User: Which surface of pyruvate:ferredoxin (flavodoxin) oxidoreductase does this 90-residue minibinder cover?

Target: MSYGYVYVAQVSMGADKNQLIKAFTEAEAYHGPSIVICYAPCINHGIKGGLKVAQIKEKQAVECGYWHLFRFNPTLTAEGKNAFTLDSKEPTGDFISFLKSEVRYNSLYKKYPEDVVDGMFEKTHQDAIERYGSYVKKANEA

Starting binder: MDLFDFPEDAIIIWIFRDGDDKVYVAFVYNDGDRYLVVPLRLRERDGKYELLPADLVRVVDVDGDEFDDDDSSEVLYALHLLELILKRLR

Structure prediction before any mutation:
């Protein structure tokens, strides 16, 4: 399945509000359909008392490399340019600590042995590193 | 049927035009195989957006079947996020 004629952006308000605004501005200007993927850490378990906490988690997710920020603008392809822009920097945060701080992931310790969960987190971490590398390559490939 | 795949910790916002209207559809993943769908329809006049009927929140499964579901914290969060974004467009 190809969405080469769809504007796509991945954003996180707590991490980079200006990039989020830029993505929605570009999506509004784009004459075809657009998709904006917004990180929302508390959404599945409620947001009571949580909008400030959600924004802290939104920032942490990007800093540790759990979430990445990018824009894909098909208009640039028509101009002979690279449509993909990577907006997030190389992660410097503690990925494993981030996963353990999330109820969704921490709850796995109740379902599985500790060493199994730790292994899942290490694999998830390696997958995130590889994903960031693929985004860097895509952004430089032009 | 699988029109798209998205993670549980994301809100997916589709934006497209339908005639003179601009349509925002927020998909909020819920309970493994269900989505909360918050469709907002806006009409632009002289650089301003008018929000058309606001009570179109729906809960659907992956097959598109609708459920009766009241306001959840996930729906309220999606509506607040869209309101903040729409304010920046004005």
């Amino acid at each position: 399945m190809s969405y080469g004629y769809v504007y796509v952006a991945q954003v996180s308000m707590g991490a980079d509000k200006n990039q989020l605004i830029k993505a929605f501005t570009e999506a509004e200007a784009y004459h075809g359909p657009s998709i904006v993927i917004c990180y929302a850490p508390c959404i599945n378990h409620g947001i009571k008392g949580g909008l400030k906490v959600a924004q802290i988690k939104e920032k942490q997710a990007v800093e540790c490399g759990y979430w990445h920020l990018f824009r894909f603008n098909p208009t640039l392809t028509a101009e002979g340019k690279n449509a993909f822009t990577l907006d997030s920097k190389e992660p410097t945060g503690d990925f494993i600590s981030f996963l353990k701080s999330e109820v969704r992931y921490n709850s796995l310790y109740k379902k599985y042995p500790e060493d199994v969960v730790d292994g899942m987190f290490e694999k998830t971490h390696q997958d995130a590193i590889e994903r960031y590398g693929s985004y860097v390559k895509k952004a430089n490939e032009a | 049927m699988d029109l798209f795949d998205f993670p549980e910790d994301a809100i997916i916002i589709w934006i497209f035009r339908d005639g003179d209207d601009k349509v925002y559809v927020a998909f909020v993943y819920n309970d493994g195989d269900r989505y909360l769908v918050v469709p907002l329809r806006l009409r632009e006049r002289d650089g301003k957006y008018e929000l058309l009927p606001a009570d179109l929140v729906r809960v659907v499964d992956v097959d598109g079947d609708e459920f009766d579901d009241d306001d959840s914290s996930e729906v309220l969060y999606a509506l607040h996020l869209l309101e903040l974004i729409l304010k920046r467009l004005r």

Reply: It covers the target's strand from S34 to Y39 and the neighbouring helices and loops. The binder's first strand pairs with that strand, its helix lies against target residues including I21, F24 and L51, and an acidic loop reaches target R104. Every structure and binding effect here is a computer prediction, not a measurement.

User: Binder S73, in the helix, grazes target I43, G46 and I47. What does S73->Q do?

Reply: Predicted binding is about the same, so the starting design remains the running best. Glutamine only brushes target I43 and N44, apparently adding little.

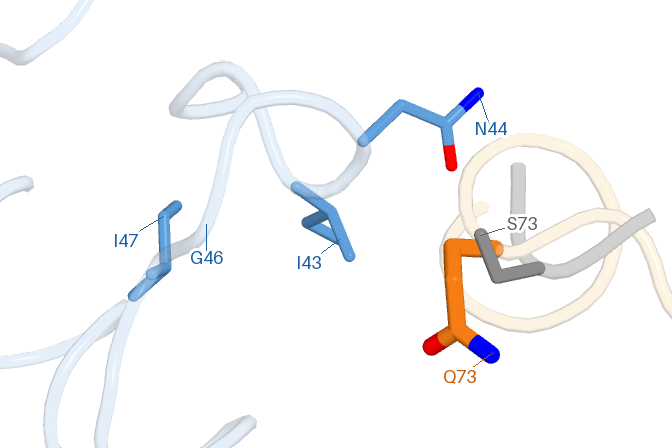
S73->Q near target I43, N44, G46 and I47, with the old side chain gray, the new one orange and target residues blue. Dashes in these pictures mark polar contacts in a single prediction; only those that persist from model to model count as bonds in the text.

User: On the binder's first strand, I12 rests on target I37, and W14 on target I35. How about I12->D/W14->Y?

Reply: This mutant is expected to be a far weaker binder, and it cannot be placed reliably. A charge against hydrophobic target I37 is a plausible cause, though the edits are not separated.

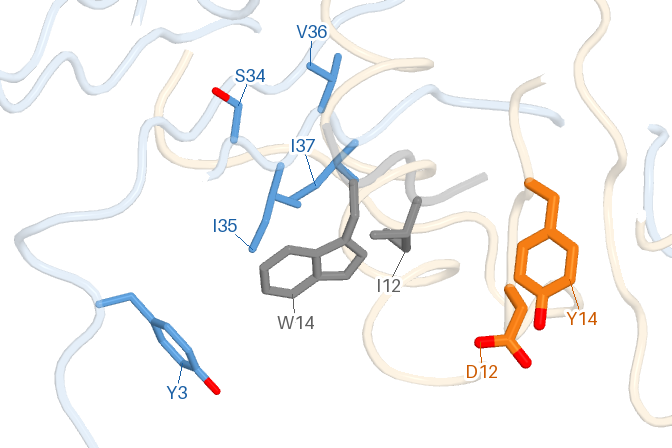
I12->D/W14->Y laid onto the earlier pose, near target I35, V36 and I37.

User: In that strand, A10 skims target I37, C38, A40 and W67, while I15 touches target F24 and pairs with S34. And A10->G/I15->Q?

Reply: A weaker binder is expected, with no dependable bound arrangement. Glycine may loosen the strand, and polar glutamine may suit the target's aromatic ring poorly.

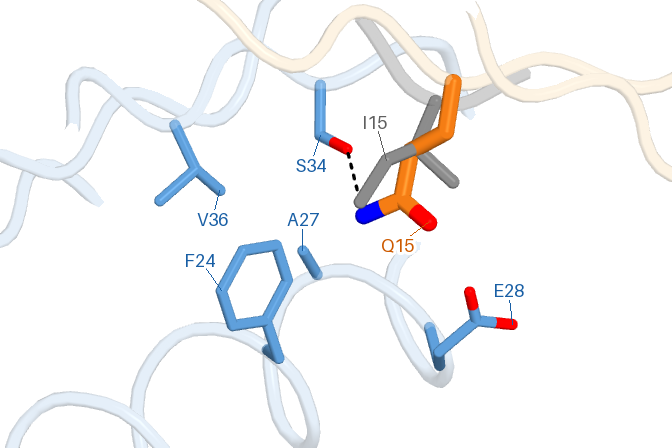
I15->Q beside target F24, A27, E28 and S34.

User: Binder loop residue E8 forms a salt bridge with target R104, and helix residue L81 touches target C38. What follows from E8->K/L81->K?

Reply: Expected binding hardly changes. K8 barely reaches target R104, K81 has no lasting partner, and binder Y77 loses its hydrogen bond to target E58. Binder R88 gains contact with target M13, which may compensate.

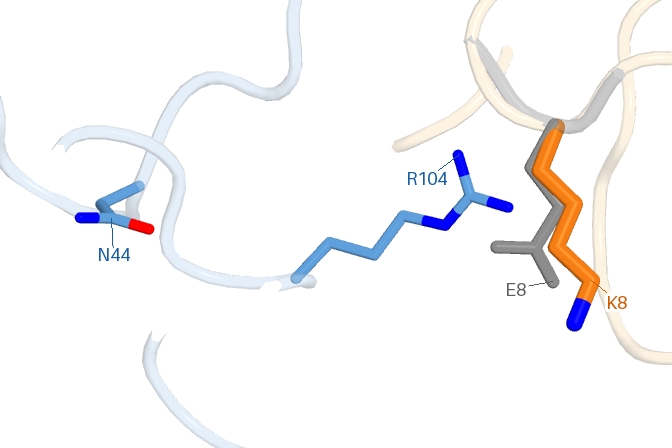
E8->K with target N44 and R104.

User: Binder I11 pairs with the backbone of target C38 and touches A40, while its neighbour I12 covers target I37. What about I11->Y/I12->N?

Reply: The prediction is a much weaker binder whose placement is uncertain. Tyrosine may crowd the site, or asparagine may give up useful hydrophobic contact. Both mutants that make position 12 polar fare badly, but each carries another edit.

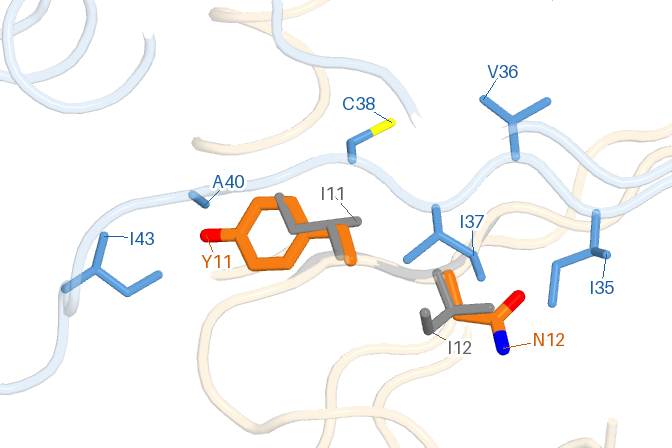
I11->Y/I12->N near target I37, C38, A40 and I43.

User: In the binder's helix, S73 lightly meets the target loop around I43, and L84 has no regular partner. How does S73->P/L84->Y fare?

Reply: It is expected to be a stronger binder and becomes the running best, carrying both edits forward. Y84 lies against target M13, while P73 only grazes the loop. Binder Y24 and L89 also gain packing against target E28 and T25, respectively. The aromatic ring's longer reach may help, though proline could contribute.

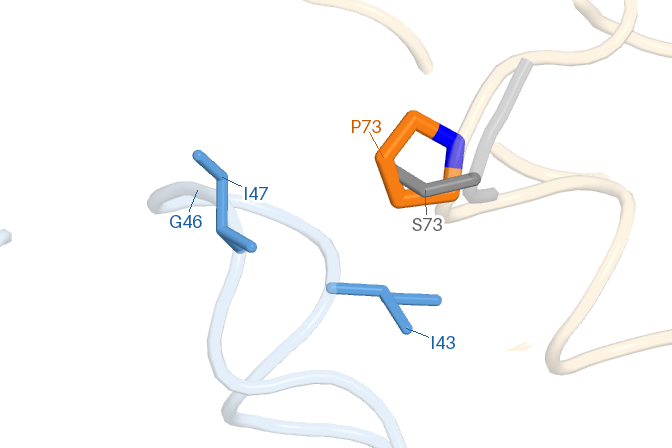
S73->P beside target I43, G46 and I47.

User: Binder K22, on the second strand, touches target E28 and hydrogen-bonds to its backbone. What if it changes along with that proline, in K22->R/P73->S?

Reply: The mutant is predicted to bind about as well, and neither edit is kept. Arginine preserves lysine's contacts, serine skims target N44 and I47, and binder R17 gains a hydrogen bond to the target's E28 backbone. Proline seems dispensable, at least alongside arginine.

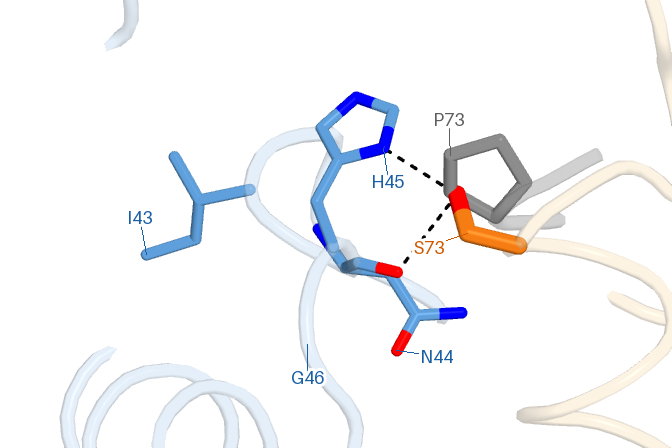
P73->S near target I43, N44, H45 and G46.

User: Binder E8 now bonds to target N44 through a backbone contact as well as pairing with R104, and helix residue E74 touches target I43. And E8->I/E74->F?

Reply: That pair is expected to give a weaker binder. I8 has no stable contact, and F74 meets target N44. Binder Y24 loses target F24 and E28, although binder Y49 gains a hydrogen bond to the latter. The lost salt bridge may not be the whole explanation, since the mutant containing K8 tolerates that loss.

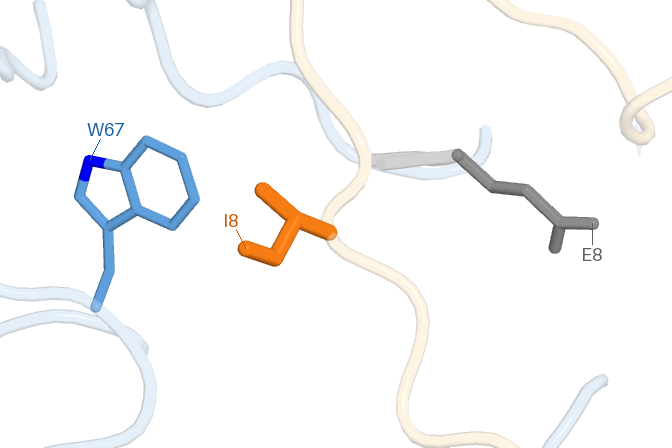
E8->I near target W67, with the old binder laid onto the new pose.

User: Binder loop residue D9 touches target Y39, hydrogen-bonds to Y66 and the A40 backbone, and forms a salt bridge with R104. What does D9->M do?

Reply: A far weaker binder is expected. Methionine keeps the backbone bond but shifts to target P41 and C42. Binder E8 also loses its salt bridge, and binder I12 and I13 lose some packing. The carboxylate probably anchors the loop through polar bonds that methionine cannot replace.

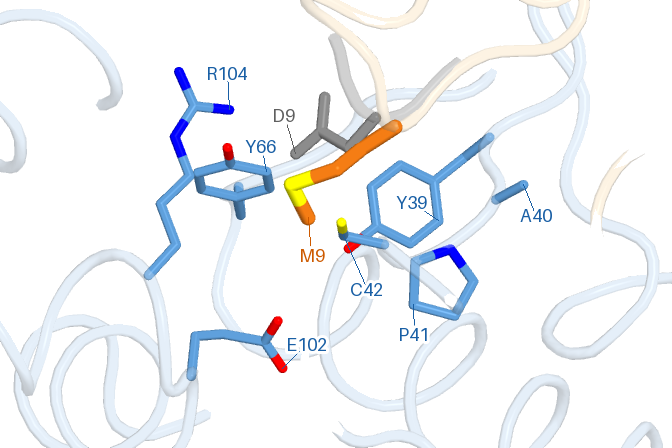
D9->M among target Y39, A40, P41, C42, Y66 and R104.

User: Binder I13, in the first strand, sits against target F24 and C38 and pairs with V36, while binder K22 holds target E28. What about I13->S/K22->Y?

Reply: Predicted binding is much weaker, and no trustworthy complex emerges. Lost hydrophobic bulk at position 13 could be responsible, but this pair alone cannot show that.

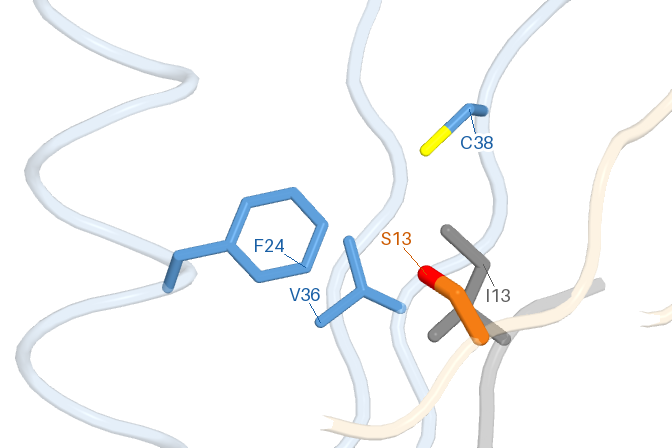
I13->S beside target F24, V36 and C38.

User: Binder I85 meets target F24 from the helix. How does I85->V compare?

Reply: It is expected to bind similarly and is not carried forward. Valine still reaches target F24, so the extra carbon seems unnecessary.

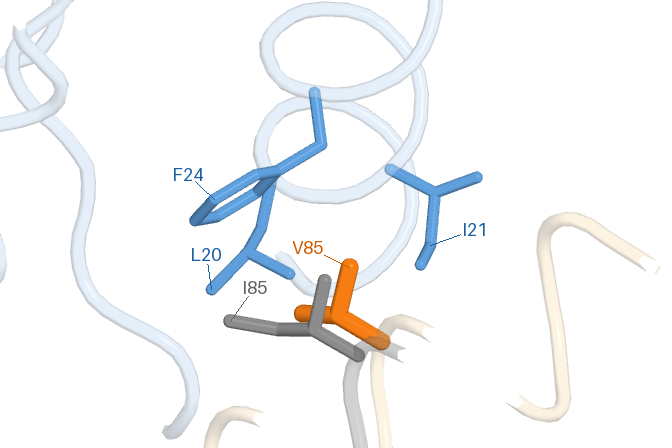
I85->V near target L20, I21 and F24.

User: Back at binder I13, against target F24 and C38, what about I13->K?

Reply: This is expected to be a far weaker binder, with no reliable placement. Lysine probably pays heavily for bringing a charge into a nonpolar patch.

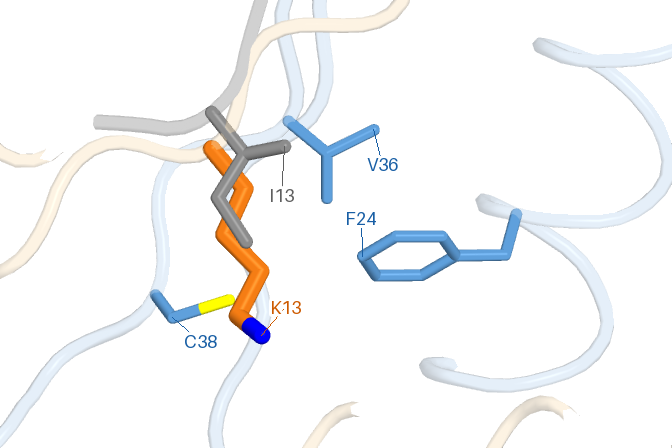
I13->K with target F24, V36 and C38.

User: And I13->S alone, at that same patch?

Reply: Again a much weaker binder is predicted, its position unresolved. Serine is therefore damaging without any edit at position 22, probably because it is too small and polar.

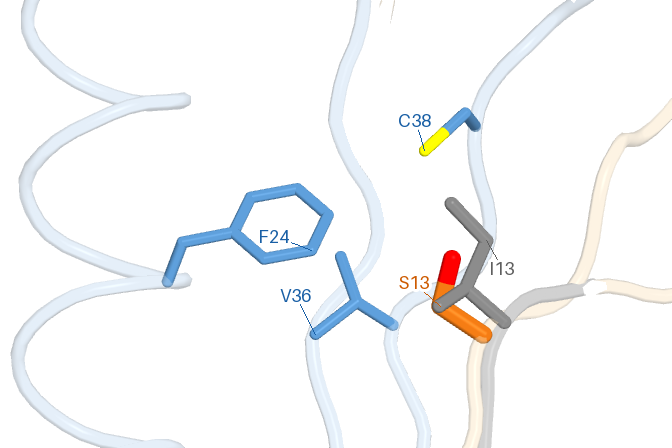
I13->S alone, near target F24, V36 and C38.

User: What does I13->E do there?

Reply: It too is expected to be a far weaker binder. Glutamate retains target F24 and the V36 backbone bond but loses C38. Binder K22 and Y24 lose hydrogen bonds to target E28, while binder R17 and Y49 gain them. Together, the replacements suggest that this site needs hydrophobic bulk.

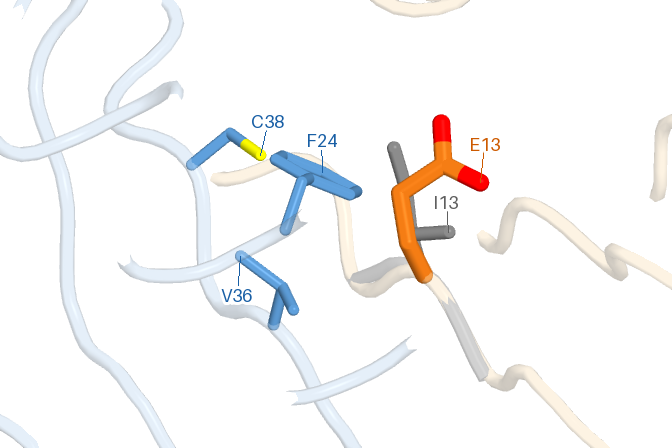
I13->E beside target F24, V36 and C38.

User: Binder I11 now touches target A40 and I43, and binder K22 still holds target E28. What comes of I11->L/K22->A?

Reply: The expectation is a weaker binder. Leucine keeps the backbone bond to target C38 but loses the packing, and alanine makes no lasting contact. Either loss could matter, despite binder I85 gaining target L20.

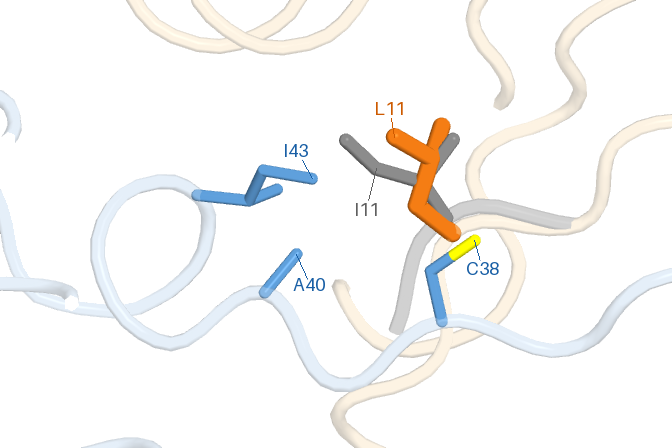
I11->L near target C38, A40 and I43.

User: Binder I15 contacts target F24 and S34, whereas helix residue H80 has no consistent partner. How about I15->V/H80->Y?

Reply: A stronger binder is expected, and both edits join the running best. Valine keeps those contacts and adds target A27 and E28. Y80 reaches target M13 and L51, and binder F6 gains target I35. A snugger strand and broader helix packing may both contribute.

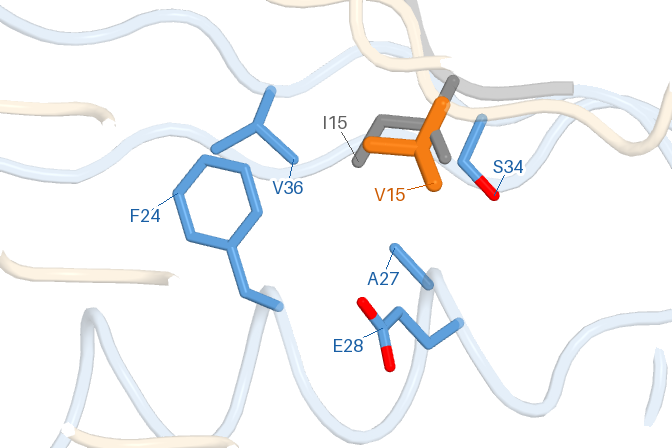
I15->V among target F24, A27, E28 and S34.

User: Binder K22 now simply rests against target E28. What does K22->I do?

Reply: The mutant is expected to be a stronger binder and becomes the running best. Isoleucine also rests on target E28, so the contacts do not explain the gain. Its preference for strands might help.

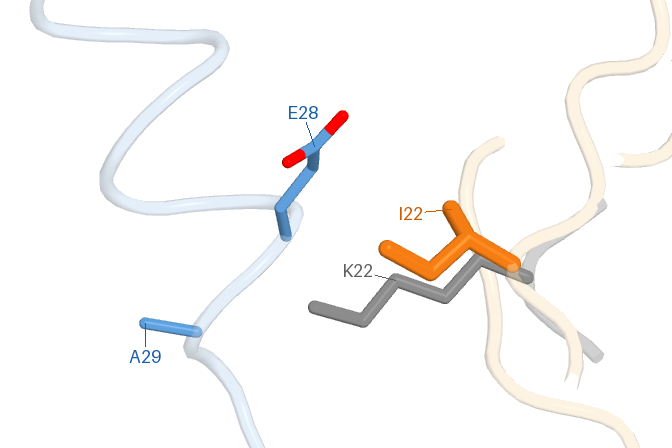
K22->I beside target E28 and A29.

User: Which design is best overall?

Reply: The one carrying I15->V/K22->I/S73->P/H80->Y/L84->Y, which is expected to be a far stronger binder than the start and has a confidently modelled interface.

Its sequence is: MDLFDFPEDAIIIWVFRDGDDIVYVAFVYNDGDRYLVVPLRLRERDGKYELLPADLVRVVDVDGDEFDDDDSPEVLYALYLLEYILKRLR

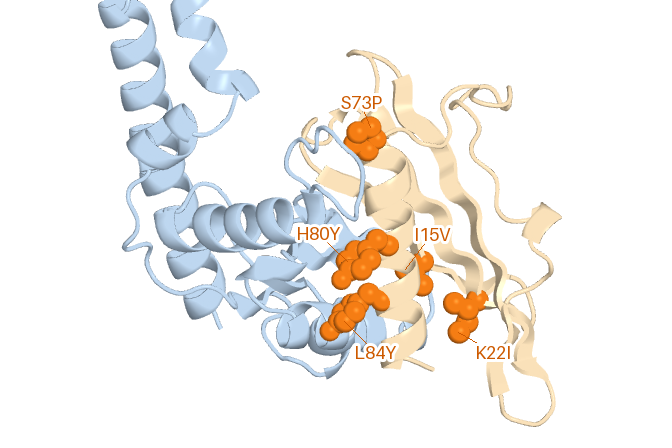
The final complex, with the target pale blue, the binder pale orange and side chains that differ from the start as orange spheres.

User: What does this target want from a binder?

Reply: The predictions favor a strand paired with target S34, V36 and C38. The clearest side-chain preferences are hydrophobic binder I13 against target F24 and C38, and acidic binder D9 against target Y66 and R104. Isoleucine is also favored over lysine at binder position 22.

Paired edits suggest, less directly, keeping binder I11 and I12, placing valine at 15, and using tyrosines at 80 and 84 to cover target M13. Binder positions 73 and 85 appear tolerant of the replacements tried. The predictions argue against removing the D9 carboxylate or swapping the first strand's isoleucines for charged or polar residues, above all at position 13.